Q: What stands out at this site on the target, a profilin from an unclassified Caudoviricetes virus?

A: A tryptophan on a helix, beside an arginine and small hydrophobic residues. Every structure and binding effect here is a model's prediction, not an experimental finding.

Q: The target sequence is MGEDSQEVQSAVEGSKVKGLNTEVTDNLELFSKHFTMKERNGIIMITHNETGKVVKRAKSTTAIHEWVTRAIVVLKEHYV

The starting nanobody, numbered sequentially rather than by an antibody scheme, is EVQLVESGGGLVQAGGSLRLSCVASGISIGGLQMAWYRQPPGNERDWVATILFSLTAYADSVKGRFTVSRDNAKNTLYLQMNSLEPEDTATYYCWDDDNDIWGQGTLVTVSS

Backbone model:
């Protein structure tokens, strides 16, 4: 189980939901291998781990969540 | 100001090929999550392809026929469309997911 990759889950729920879809946990683990999400001064930034490039900035958690969802689609085509 | 400008659309016979271009200004597009969408006449806008860094994903209806690519030096996103079918007739739009910016669209008409 990818316990180290639960950062995004913990931020969303504040708890680890037992019986949660393994696919959801695997998707978030996959995302966190390639991207890091941080907040500074009310702006949420997504950084690509390998290059250090900030690829998305938004104040809206909805916009960030949608970006992440679309990025996971691309990642799954290549890593799962 | 960030702008995306599509070009390369036109009339083509079924089985033909076209390459669409999306030239970006005001940003460097390398690494960004960008996509092609299309809107068939009288229909909603449908997802076609996405690129994120060098990784790509495609709608099932275009897999194996369409290729999305990016030339960072020219700040341009491409859509190579091969084996075109009448069902591919649509206005094609370039989208910058990072800035939520759309281009004006370029019309592709595929005749049988």
């Amino acid at each position: 189980m990818g316990e180290d990759s639960q950062e995004v889950q913990s931020a969303v729920e504040g708890s680890k939901v037992k019986g949660l879809n393994t696919e959801v946990t695997d998707n978030l683990e996959l995302f966190s291998k390639h991207f890091t999400m941080k907040e500074r001064n009310g702006i949420i930034m997504i950084t690509h781990n390998e290059t250090g490039k900030v690829v998305k900035r938004a104040k809206s958690t909805t916009a960030i969540h949608e970006w992440v969802t679309r990025a996971i689609v691309v990642l799954k085509e290549h890593y799962v | 100001e960030v702008q995306l400008v599509e070009s390369g659309g036109g009339l083509v016979q079924a089985g033909g090929s076209l390459r669409l271009s999306c030239v970006a200004s005001g940003i460097s597009i390398g690494g960004l999550q960008m996509a092609w969408y299309r809107q068939p006449p009288g229909n909603e806008r449908d997802w076609v392809a996405t690129i994120l860094f060098s990784l790509t994903a495609y709608a099932d209806s275009v897999k194996g026929r369409f290729t999305v690519s990016r030339d960072n030096a020219k700040n341009t996103l491409y859509l190579q469309m091969n084996s075109l079918e009448p069902e591919d007739t649509a206005t094609y739009y370039c989208w910058d997911d990072d800035n939520d910016i759309w281009g004006q669209g370029t019309l592709v008409t595929v005749s049988s």

Mutations are in the nanobody, each mutant being compared with the parent sequence, the best so far. What about T50→R/W95→Y, where T50 touches target V74 and W95 touches target R70?

A: This mutant is predicted to bind more weakly. Y95 makes no steady contact, and R50 brings a positive charge near target R70. Either could hurt.

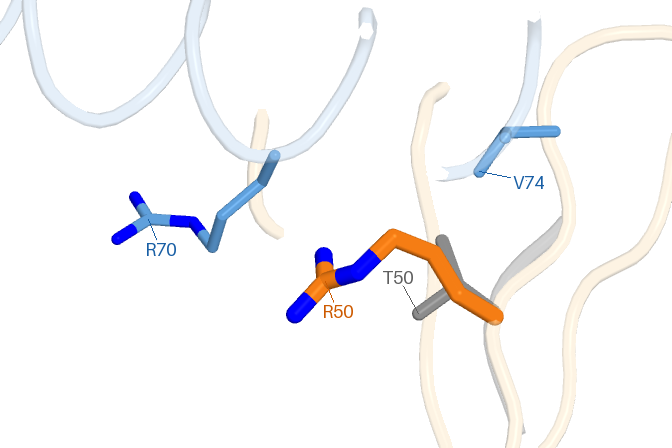
T50→R near target R70 and V74, with the old side chain gray, the new one orange and target residues blue. In every panel, a dashed line is a polar contact in that particular model; the text goes by what most predictions agree on, which may be fewer bonds.

Q: And D97→E? This CDR3 aspartate forms a salt bridge with target R70, rests on W67 and hydrogen-bonds through its backbone to K56.

A: Predicted binding is far weaker, with no reliable placement on the target. The charge is unchanged, so length probably matters.

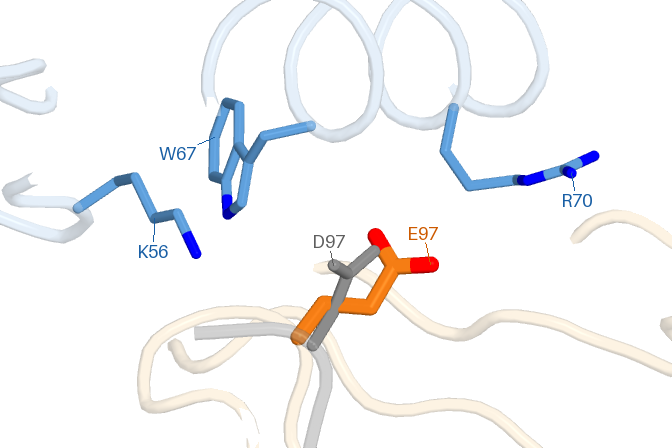
D97→E with target K56, W67 and R70.

Q: What about D97→W, at that same salt bridge?

A: It too is predicted to bind far more weakly, and no dependable complex emerges. Tryptophan adds bulk and removes the charge that complements target R70.

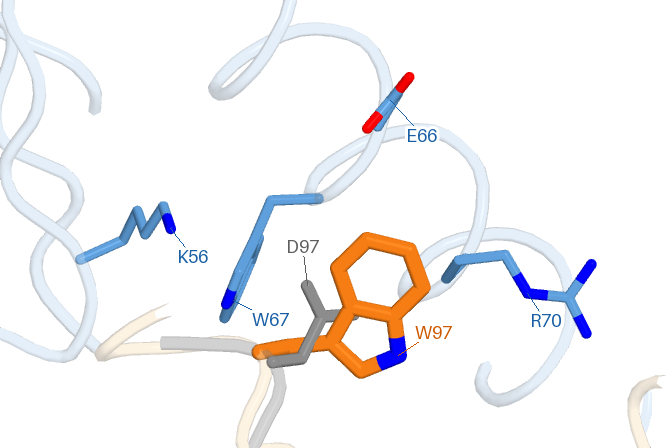
D97→W with target K56, E66, W67 and R70.

Q: What does F53→L/D98→T do? F53 touches target F35, H48 and V55, while D98 hydrogen-bonds to target K56.

A: The pair is predicted to bind more tightly and becomes the parent sequence. L53 keeps target F35 and H48, and T98 packs against target V55 and bonds to its backbone. That fit along the strand may help, but neither mutation can be credited alone.

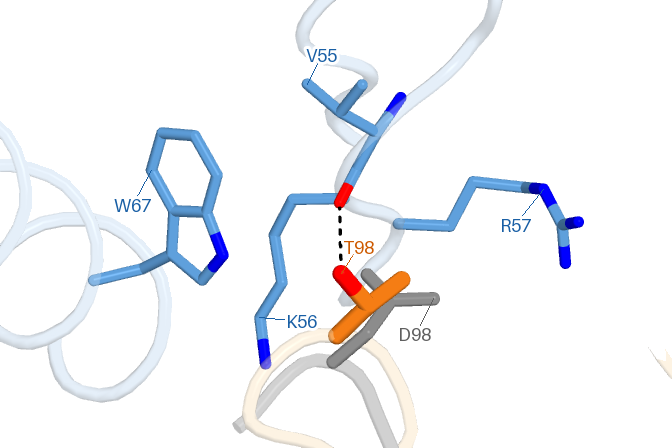
D98→T with target V55, K56, R57 and W67.

Q: And G31→N/Q33→L in CDR1? G31 grazes target V55; Q33 lies against target W67, R70 and A71, bonding to the backbone of W67 and A71.

A: The model has it binding more weakly. N31 reaches target K53, but leucine cannot make glutamine's hydrogen bonds, a plausible cost.

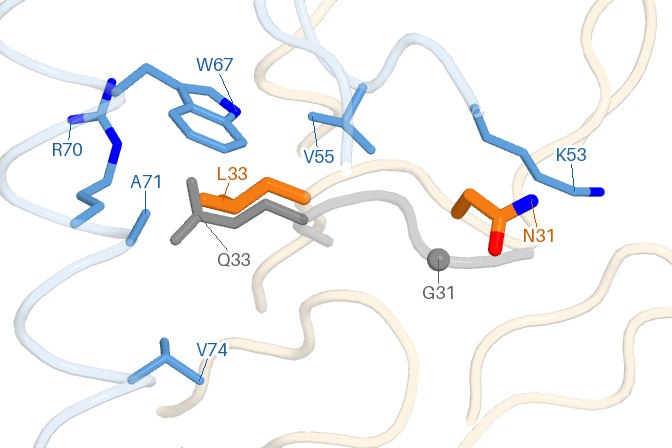
Q33→L and G31→N with target K53, V55, W67, R70 and A71.

Q: What of A57→R/D97→K, where A57 touches target V74 and D97 pairs with target R70?

A: Far weaker binding is predicted, with no trustworthy arrangement. Lysine would likely repel target R70, though R57's share is unknown.

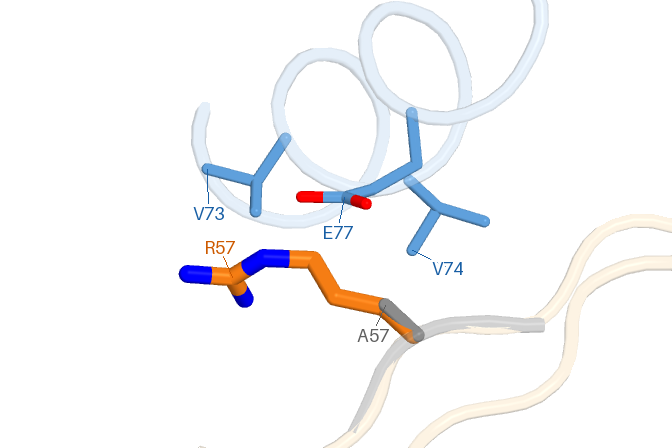
A57→R, overlaid on the parent's pose, with target V73, V74 and E77.

Q: How does L53→V fare, given that L53 touches target F35 and H48?

A: It is predicted to bind more tightly and is carried forward. V53 keeps target H48, and two starting contacts return: G30's backbone bond to target K53 and framework K63's salt bridge to target E77. A smaller side chain may let the nanobody settle better.

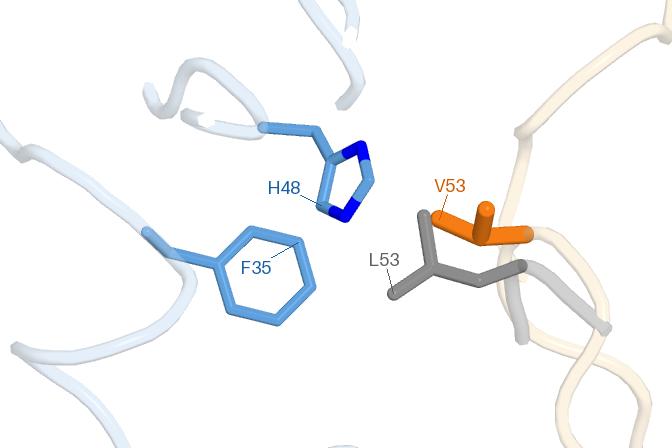
L53→V with target F35 and H48.

Q: What about G31→N/Q33→L on this parent, with G31 skimming target K53 and V55, and Q33 bonded to the helix?

A: Here it is predicted to bind far more weakly. N31 meets target K53, but Q33's bonds vanish, as do G30's to target K53 and T98's to target K56. Those combined losses may explain it.

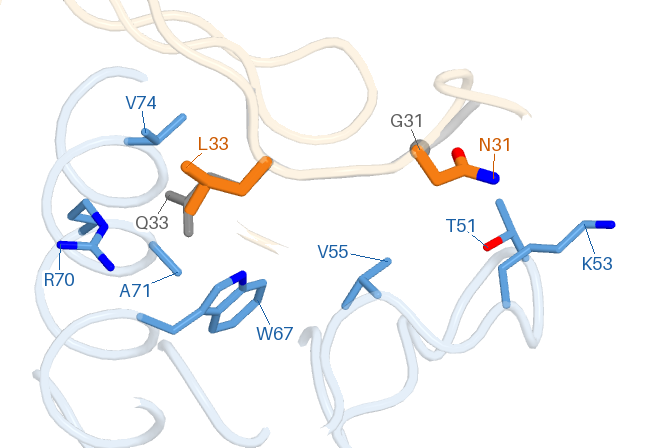
Q33→L and G31→N with target K53, V55, W67, R70 and A71.

Q: And G31→N/T56→S? G31 again grazes the target, and T56's backbone bonds to target H78.

A: The prediction is weaker binding. S56 keeps its bond and N31 makes little contact, but G30 loses target K53. The loop may need glycine's flexibility.

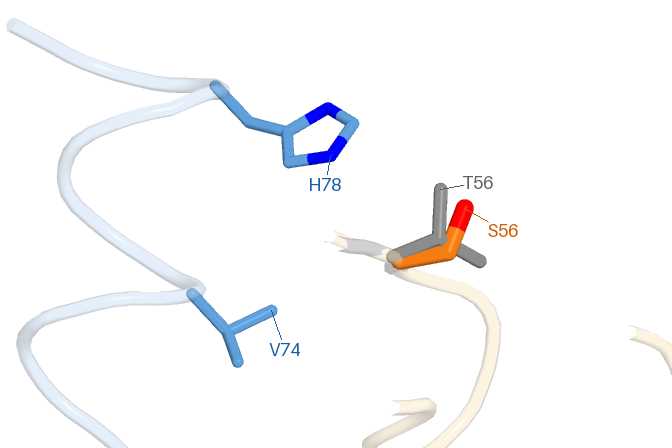
T56→S with target V74 and H78.

Q: What about L52→V/D97→L? L52 nestles against target F35, W67 and A71, and D97 holds target R70.

A: This mutant is expected to bind far more weakly and finds no convincing position. Losing the salt bridge could suffice, so valine's effect is unclear.

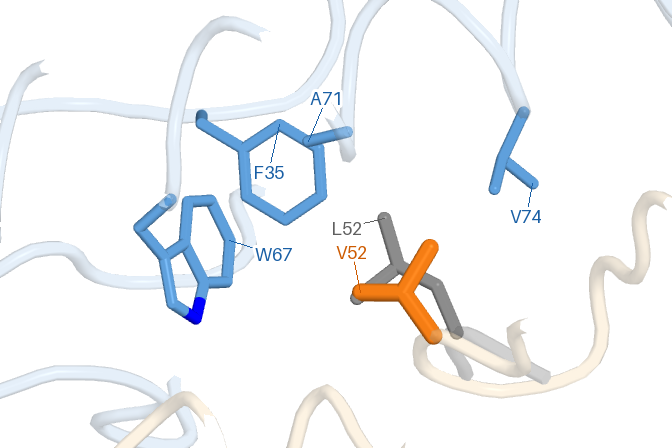
L52→V with target F35, W67, A71 and V74.

Q: What does Q33→L do alone, replacing the glutamine bonded to target W67 and A71?

A: It is predicted to bind more weakly. Leucine touches the same three residues without hydrogen-bonding, which suggests that the amide matters beyond filling space.

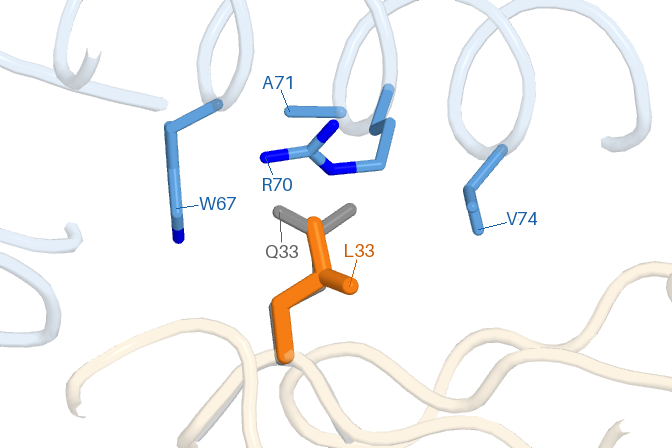
Q33→L with target W67, R70, A71 and V74.

Q: And L52→G/T56→D, at the contacts with target F35, W67 and A71 and the backbone bond to target H78?

A: Binding is predicted to be far weaker, and the complex is uncertain. Glycine probably leaves the hydrophobic patch unfilled, though aspartate may contribute.

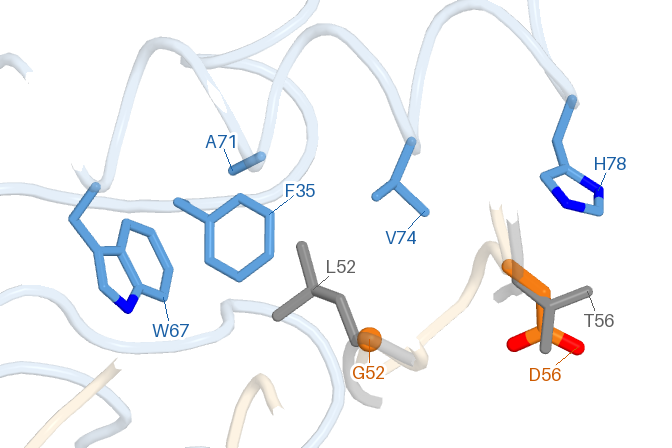
L52→G and T56→D, overlaid on the parent's pose, with target F35, W67, A71, V74 and H78.

Q: What of T56→S/T98→S? T56 bonds to target H78, and T98 to target V55 and K56.

A: Tighter binding is predicted, making this the parent sequence. S56 keeps target H78, S98 bonds to target W67 and the V55 backbone, and L52 gains target V74. Dropping two methyl groups may ease the fit, though their effects are not separated.

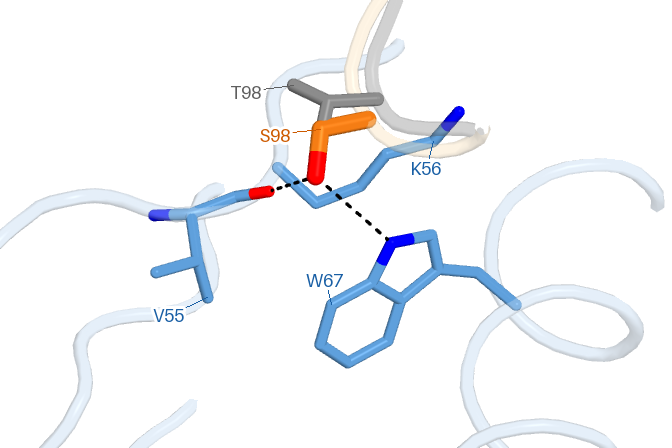
T98→S with target V55, K56 and W67.

Q: And S56→Y, where the backbone bonds to target H78?

A: Predicted binding is about the same, so serine stays. Tyrosine keeps the bond and leans on target H78, while L52 loses target V74, perhaps an even trade.

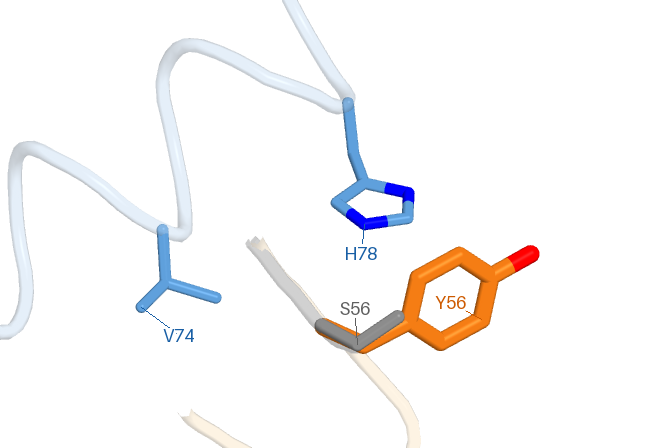
S56→Y with target V74 and H78.

Q: What about L55→N/S98→W? L55 rests on target H78, and S98 bonds to target V55 and W67.

A: The mutant is predicted to bind more weakly. N55 still touches target H78, and W98 spreads across target V54 to R57. Yet both serine bonds disappear and Q33 loses target A71, so the extra bulk may disturb polar contacts.

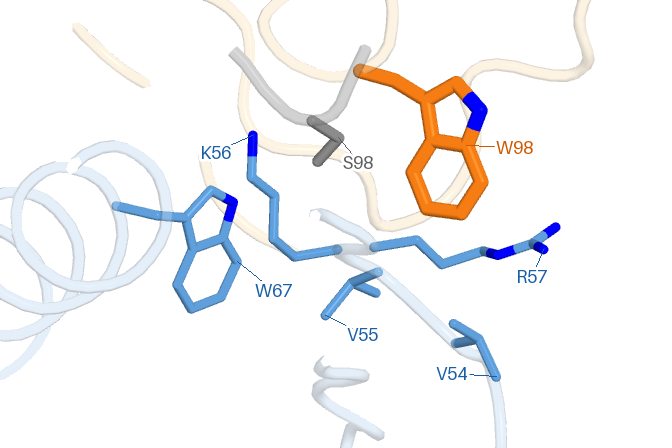
S98→W with target V54, V55, K56, R57 and W67.

Q: And L32→D/Q33→L, with L32 against target K53 and V55, and Q33 bonded to the helix?

A: It binds more weakly in the prediction. D32 only brushes target V55 and forms no salt bridge with target K53. Q33's bonds are lost too, which could account for the result.

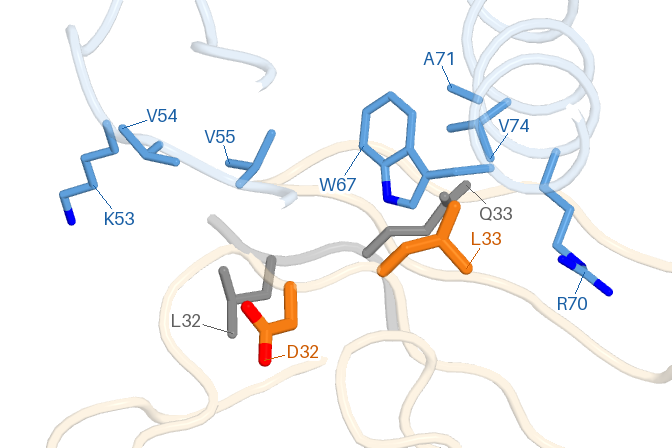
Q33→L and L32→D with target K53, V55, W67, R70 and A71.

Q: How about L55→G/S56→D, at two residues contacting target H78?

A: This pair is predicted to bind far more weakly. D56 adds a hydrogen bond to target H78, but G55 hardly reaches it. Lost leucine packing, or an acid near target E77, may outweigh the gain.

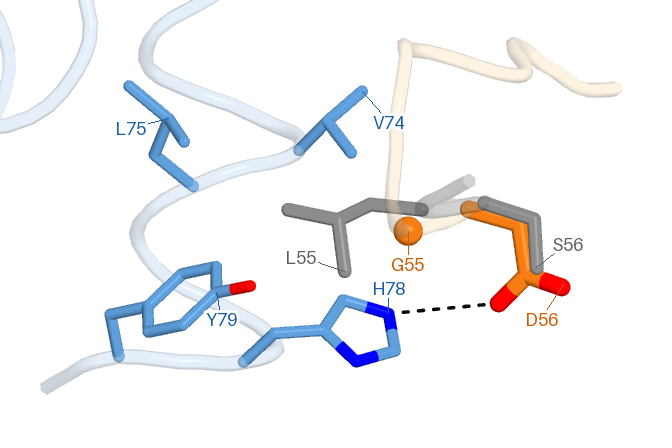
S56→D and L55→G with target V74, L75, H78 and Y79.

Q: And L32→F/A57→M? L32 touches target K53 and V55, and A57 touches target V74.

A: Weaker binding is predicted. F32 keeps the same partners and M57 adds target V73 and E77, so the contacts do not explain the drop.

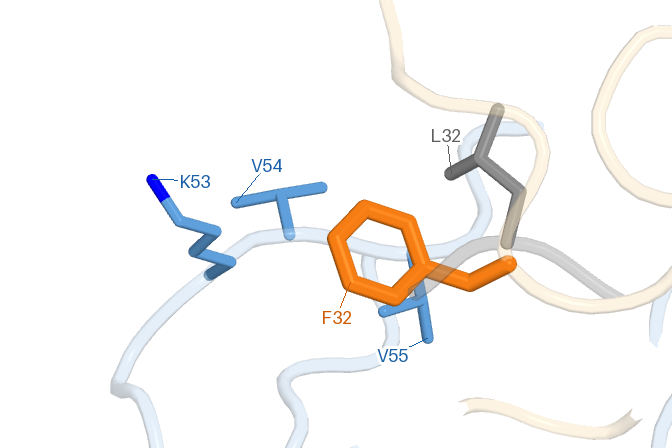
L32→F with target K53, V54 and V55.

Q: What about Q33→L/S98→T, where both old residues bond to target W67, and also to target A71 and V55 respectively?

A: It is predicted to bind far more weakly. L33 still packs and T98 keeps target V55, but neither bonds to target W67. Losing both links probably compounds the cost.

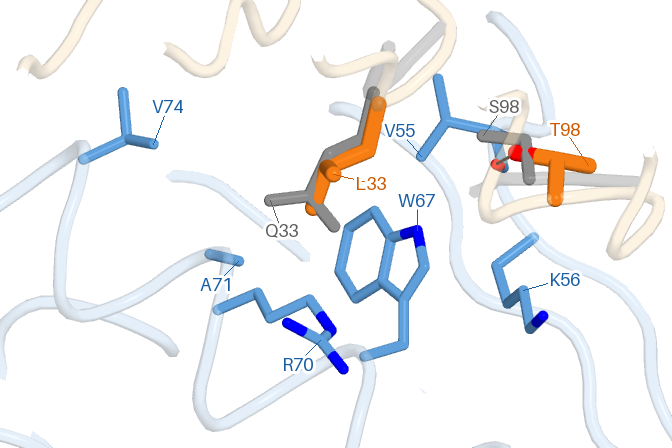
Q33→L and S98→T with target V55, K56, W67, R70 and A71.

Q: Which design is best overall?

A: The one carrying F53→V/T56→S/D98→S, which has a confidently modelled interface and is predicted to bind far more tightly than the start: EVQLVESGGGLVQAGGSLRLSCVASGISIGGLQMAWYRQPPGNERDWVATILVSLSAYADSVKGRFTVSRDNAKNTLYLQMNSLEPEDTATYYCWDDSNDIWGQGTLVTVSS

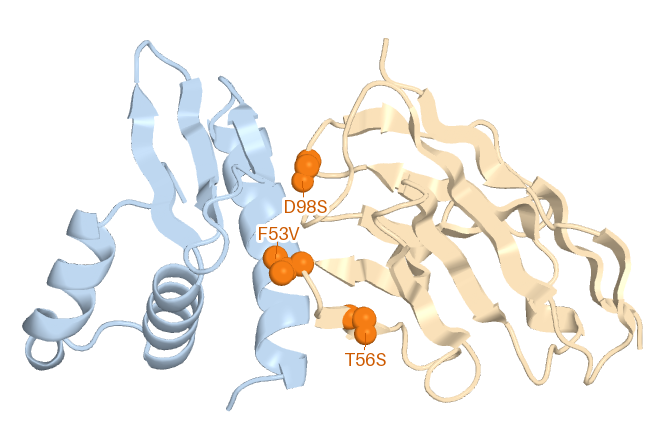
The whole final complex, with the target pale blue, the nanobody pale orange and the changed side chains as orange spheres.

Q: What does this target want from a binder?

A: The predictions favor a short acid, D97, facing target R70, and an amide, Q33, bonding to the helix backbone at target W67 and A71. They favor L52 on the hydrophobic patch of target F35, W67, A71 and V74, with compact V53 beside target H48. A small hydroxyl at binder position 98 suits the space between target V55 and W67. Binder position 56 works through its backbone and accepts serine or tyrosine.

The predictions argue against lengthening D97 or removing its charge, and against making Q33 hydrophobic. Paired mutations suggest, less firmly, keeping G31, L32, L55 and W95 and avoiding positive charge near target R70. Larger side chains that merely touch more of the target bring no predicted gain.